The target was a pyrin domain-containing protein from Percomorphaceae.

Target sequence: MPPNTIRKALADTLEDLSKRDFEKFCHEILDRREEPRIRRNRLEGKNYLDVVDVLVCTFTESKALQVTVETLRQIDCNEDADALGEITVYISASI

Starting binder sequence: SEEEEKKEKELKKFFKKLKKEGVSAEEYLKIIGRMFKEGKITPENMAKFASLYFGKPVTVMMTYRIDRGVNILVVLTSDETVTATFQ

A model of the two together, with the target as the first chain:
């Protein structure tokens, strides 16, 4: 079984949300007051894979993971937040 | 991009100082791991600054879990492997 990357963990989590919860998730991301902020047009109408890309590009992988767990709790998806927080992810980089 | 370059330059100065102070490879890597957890360093920069320490190309591998107190960072070079744990 291939190891979970941060992108895969985020994608699997967002894919499993109901349509209603995914919409709440995106709304909550847009409502963030802290920098960096995401402009509405980057997130409206996007599928879960596009949203993962936006999160990672905006926040970095580590922060995107943290923001996702935080946002899931803010929309009362606590079981999903707990599950994501418990996933072991693999990071690899070479130079 | 200008702000990112400034942050990277500051990180480079910091890690150069650690190397000059004689910090062990394990301690150096622990600091890298903590900065990753804090969102202060990207995976690309982890590899870059690990390479700075060893003076050669590296591969950085990490297992990471948000709710875990201890995580594992491994650096591979052509002739050695160094493992560090971090919280």
């Amino acid at each position: 079984m291939p190891p979970n990357t941060i992108r895969k963990a985020l994608a699997d989590t967002l894919e499993d949300l109901s349509k209603r919860d995914f919409e709440k998730f995106c709304h909550e991301i847009l409502d963030r007051r802290e920098e960096p902020r995401i402009r509405r047009n980057r997130l409206e109408g996007k599928n879960y894979l596009d949203v993962v890309d936006v999160l990672v590009c905006t926040f970095t992988e580590s922060k995107a993971l943290q923001v996702t767990v935080e946002t899931l709790r803010q929309i009362d998806c606590n079981e999903d937040a707990d599950a994501l927080g418990e996933i072991t992810v693999y990071i690899s980089a070479s130079i | 991009s200008e702000e990112e370059e400034k942050k990277e330059k500051e990180l480079k100065k910091f890690f150069k100082k650690l190397k000059k102070e004689g910090v062990s490879a394990e301690e150096y890597l622990k600091i890298i791991g903590r900065m990753f957890k804090e969102g202060k360093i990207t995976p690309e920069n982890m590899a870059k600054f690990a390479s700075l320490y060893f003076g050669k190309p590296v591969t950085v591998m990490m297992t990471y879990r948000i709710d875990r107190g201890v995580n594992i960072l491994v650096v591979l070079t052509s002739d050695e492997t160094v493992t560090a744990t971090f919280q």

All structures and effects on binding described here were computed by a predictive model, not measured in a laboratory.

## Design 1

Two swaps, P57→F and V60→F, were made in the starting binder, the first parent. Predicted binding was greatly reduced. Binder P57 had grazed target I95, and V60 had paired backbone to backbone with target A93. The variant could not be placed reliably on the target, perhaps because a bulky ring disturbed that strand pairing.

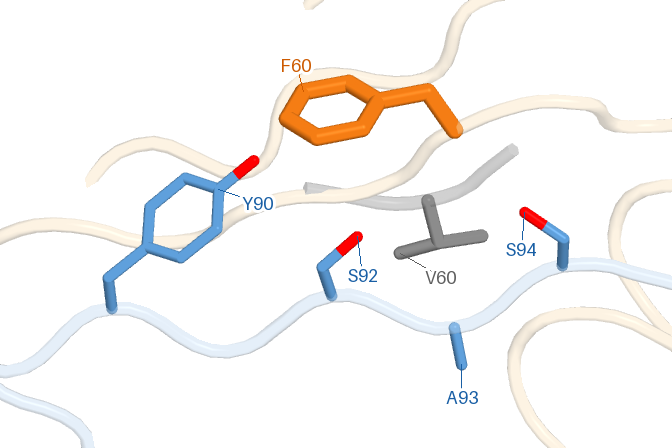
V60→F overlaid on the parent's pose near target A93, with the old side chain gray, the new one orange and target residues blue. Only one of the repeated predictions is pictured each time, with dashes for its possible hydrogen bonds; the text follows the consensus of the predictions, so the two can differ.

## Design 2

The same parent received V58→F and Y64→V and became a far poorer predicted binder. Binder V58 had made a backbone hydrogen bond with target I95, while Y64 lay against target L65 and V89. No dependable complex emerged. Valine may have been too small to replace the tyrosine ring, although either swap could have been responsible.

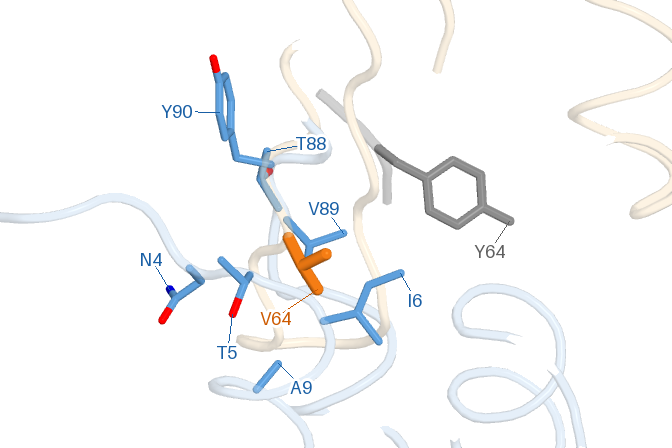
Y64→V superimposed on the parent's pose, beside target I6 and V89.

## Design 3

With E44→D and R65→L, predicted binding was greatly improved, and this design became the parent. Binder E44 had only skimmed target A93, and D44 made no lasting contact. The new leucine still rested on target E86 but lacked arginine's hydrogen bond to its backbone.

The whole binder also shifted. Its P43 and A47 gained hydrogen bonds to target S92, while F36 left target S62 and P43 left target I91. The paired strands changed register, so binder V60 now bonded with target I91 and S92, and Y64 with target I87. Binder D67 traded its place near target E86 for a salt bridge with target R73, though another like charge, target D82, lay close. This rearrangement plausibly explained the gain, but neither swap could be credited alone.

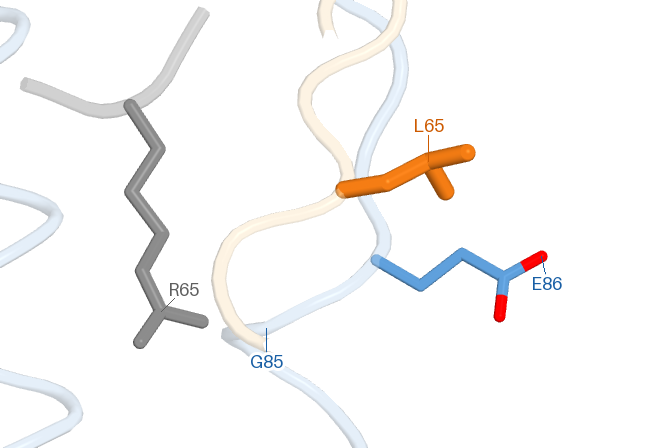
R65→L near target G85 and E86, with the old binder laid onto the new pose.

## Design 4

A47→L and D67→Y came next, and predicted binding was sharply reduced. Binder A47, in the third helix, had fitted against target S92, A93 and S94, and loop residue D67 had paired with target R73. The variant's placement was uncertain. Leucine may have crowded a close approach, and tyrosine could not supply the charge for the salt bridge.

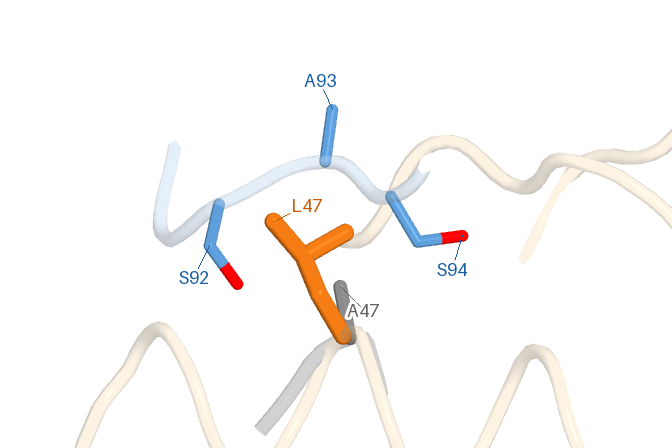
A47→L overlaid on the parent's pose, facing target S92, A93 and S94.

## Design 5

Combining V60→F with Y64→D gave a much poorer predicted binder. On the parent's first strand, V60 had contacted target I91, and Y64 had nestled among target I6, L65 and V89. No reliable arrangement was found. Burying aspartate among those nonpolar side chains would probably be costly, and F60 may have added crowding.

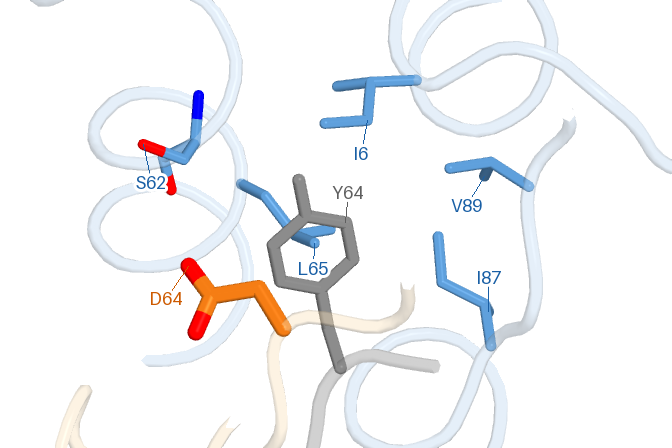
Y64→D set into the parent's pose among target I6, L65 and V89.

## Design 6

When M61→Q was paired with D67→A, predicted binding was strongly reduced. Binder M61 had lain along target T88 and V89, and D67 had formed the bridge to target R73. With no trustworthy complex to inspect, a more polar strand residue and a missing charge both remained possible causes.

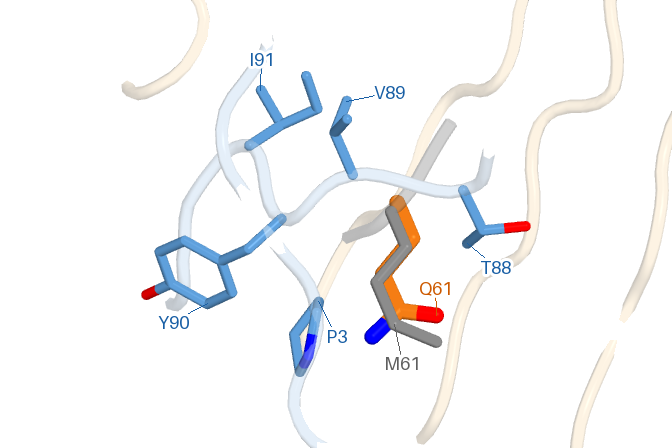
M61→Q superimposed on the parent's pose near target T88, V89 and Y90.

## Design 7

The swaps F36→L and V58→R produced a far poorer predicted binder. F36, in the binder's second helix, had pressed against target I91, which the smaller leucine scarcely reached. Binder R58 kept the backbone pairing with target S94 but lost valine's other hydrogen bond to it. Binder P43 and A47 also lost their bonds to target S92, suggesting that this end of the interface had loosened.

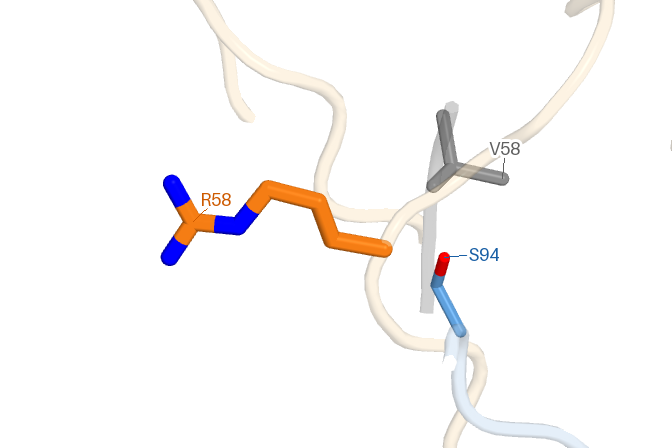
V58→R beside target S94.

## Design 8

This design carried I66→K and D67→A, and its predicted binding was greatly reduced. Binder I66 had sat against target L65, Q66, V69 and G85, next to the bridge between binder D67 and target R73. The variant found no convincing position. It may have suffered from adding a charge at a largely nonpolar patch, removing a paired charge, or both.

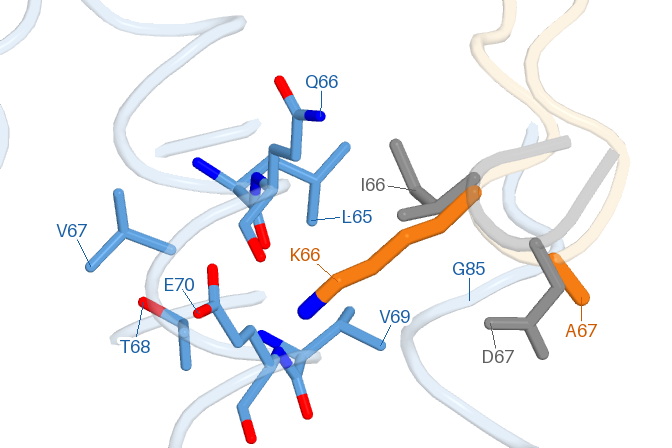
I66→K and D67→A overlaid on the parent's pose near target L65, Q66, V69 and G85.

## Design 9

After M46→H and T63→V, the protein was a much poorer predicted binder. Binder M46 had reached from the third helix to target I91, and T63 had hydrogen-bonded to target T88. The new contacts could not be established. Valine resembles threonine in shape but lacks its hydroxyl, and histidine is more polar than methionine, so either change could have mattered.

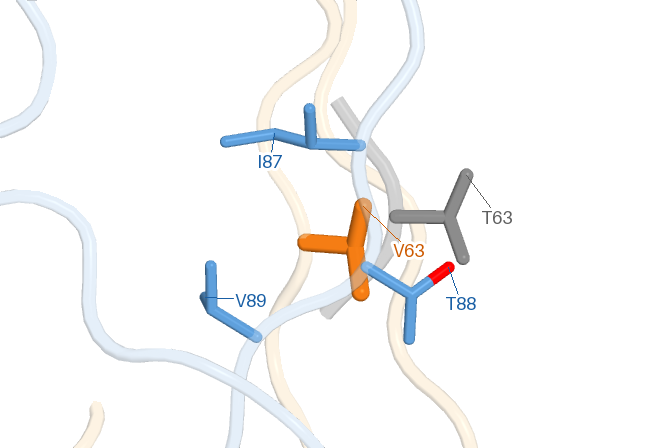
T63→V set into the parent's pose beside target I87, T88 and V89.

## Design 10

T63→R and L65→R left predicted binding essentially unchanged, and the parent was kept. Binder R63 lost threonine's hydrogen bond to target T88, and A47 lost its bond to target S92, but R65 formed a salt bridge with target E86. Gain and losses may have cancelled. The return of arginine also suggested that leucine was not essential at binder position 65.

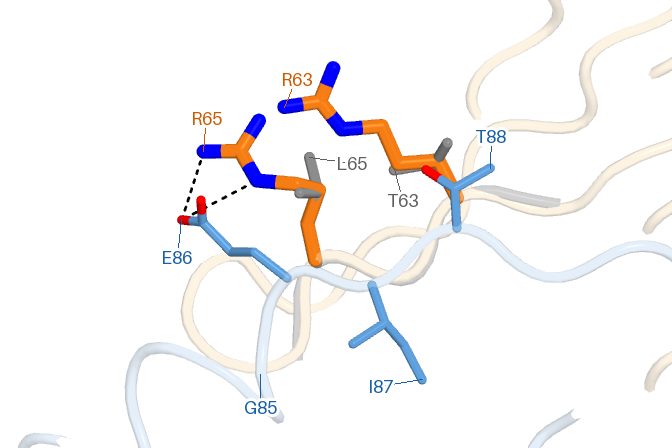
L65→R and T63→R alongside target E86, I87 and T88.

## Design 11

S51→T together with L65→F made a better predicted binder, which became the parent and retained D44. Binder S51 had only brushed target S94, whereas T51 hydrogen-bonded to it. F65 lay on target E86 as leucine had, perhaps offering a broader surface. Binder P43 regained target I91 and Y64 added a hydrogen bond to target S62, although A47 lost its bond to target S92 and M61 left target T88. The contributions of the two swaps were not separated.

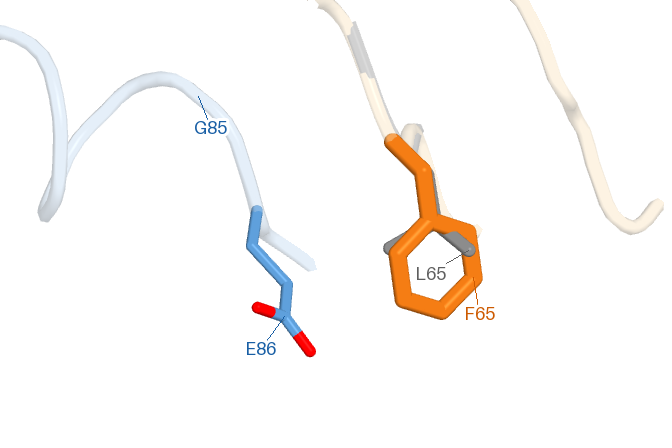
L65→F next to target G85 and E86.

## Design 12

On the new parent, T63→F and I66→K greatly reduced predicted binding. Binder T63 had offered a hydrogen bond to target T88, and I66 had covered the patch around target L65 and V69. No dependable complex was modelled. Phenylalanine lacks a hydroxyl and lysine is charged, so both were plausibly mismatched to their surroundings.

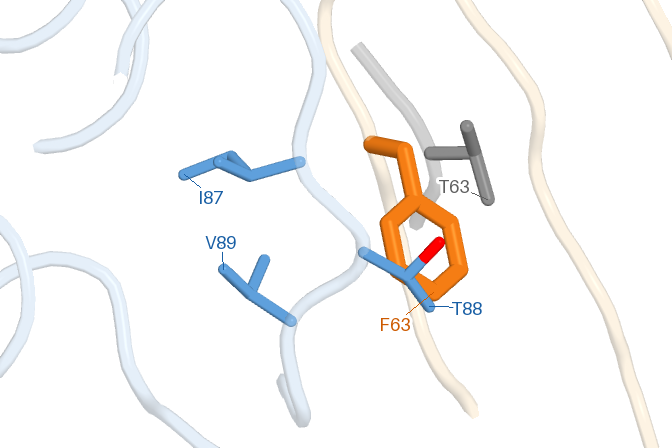
T63→F overlaid on the parent's pose near target I87, T88 and V89.

## Design 13

A25→V accompanied I66→K, and the result was a far poorer predicted binder. Its position on the target was unresolved. Binder A25 had made no persistent target contact, which pointed to the loss of I66 against the target helix, although valine might have disturbed the binder's own second helix.

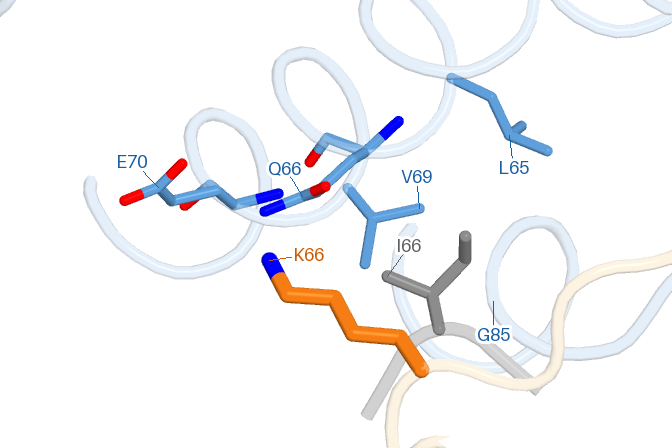
I66→K superimposed on the parent's pose beside target L65, Q66 and V69.

## Design 14

With M46→R and P57→Q, predicted binding was sharply reduced. In this parent, M46 only grazed target I91 and S92, while P57 leaned on target I95. The variant could not be docked with confidence. Both swaps put polar groups near target isoleucines, and losing proline may also have relaxed the loop leading into the binder's strand.

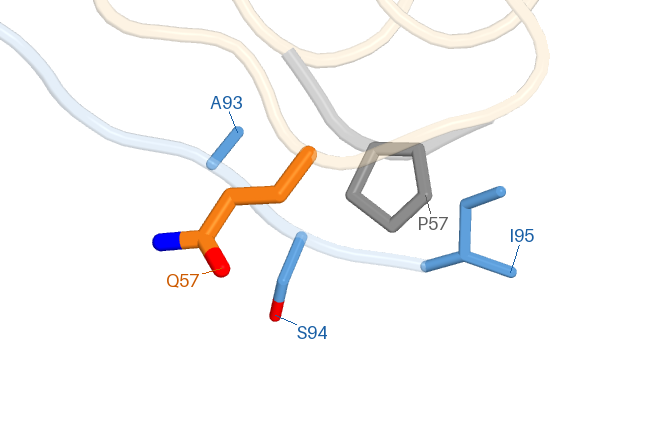
P57→Q near target A93, S94 and I95.

## Design 15

M46→H and T63→V, the pair from design 9, were applied to the current parent. Predicted binding was again greatly reduced. This time contacts could be read: binder H46 lay against target I91, and V63 touched target T88 without threonine's hydrogen bond. That loss or partial burial of histidine may have contributed, but such modest changes did not fully explain the large drop.

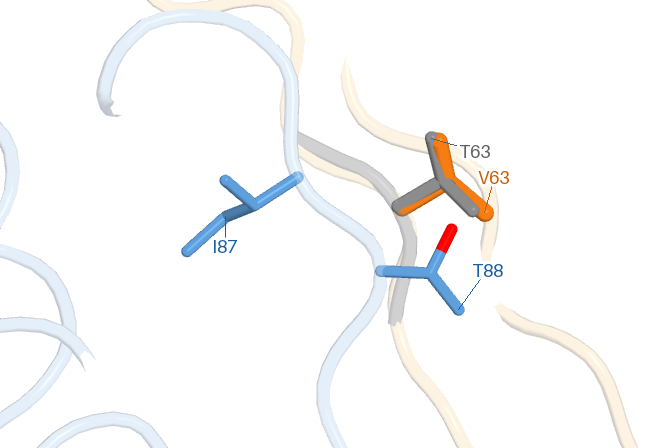
T63→V beside target I87 and T88.

## Design 16

Pairing I66→K with A84→V yielded a much poorer predicted binder. Its complex remained uncertain. A84, in the binder's third strand, had no stable target contact, so the loss of I66 against target L65 and V69 was the likelier cause. Every design containing K66 fared badly, although that swap was never tested alone.

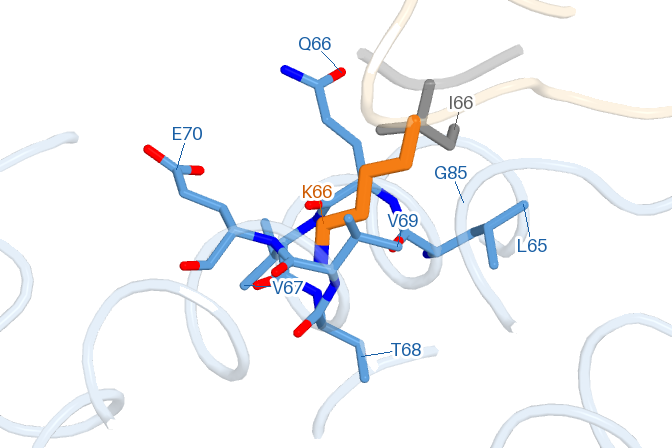
I66→K set into the parent's pose near target L65, V69 and G85.

## What the predictions favored

Design 11 was the best overall, a far better predicted binder than the start, from which it differed by E44→D, S51→T and R65→F.

Final binder sequence: SEEEEKKEKELKKFFKKLKKEGVSAEEYLKIIGRMFKEGKITPDNMAKFATLYFGKPVTVMMTYFIDRGVNILVVLTSDETVTATFQ

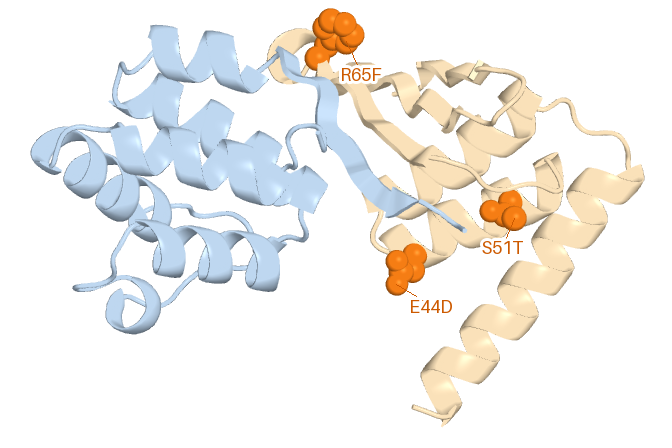
The final complex, with the target pale blue, the binder pale orange and side chains that differ from the start as orange spheres.

The predictions favored a binder strand and its flanking loops paired along target G85 to S94, through the backbones of binder V58, V60, M62, Y64 and I66. Side chains complemented this pairing: aromatic Y64 among target I6, L65 and V89, aliphatic I66 against target L65 and V69, and nonpolar F36, P43, V60 and M62 around target I91. The preferred binder also kept a small A47 against the target strand, P57 against target I95, hydroxyls at 51 and 63 for target S94 and T88, and acidic D67 for target R73.

Binder position 65 was more tolerant, with phenylalanine in the best design, and arginine at 63 was accepted alongside R65. As far as paired swaps could show, the changes to avoid in the binder were charge at 64 or 66, smaller side chains at 36 or 64, extra bulk at 47, 58 or 60, greater polarity at 46, 57 or 61, and loss of the negative charge at 67.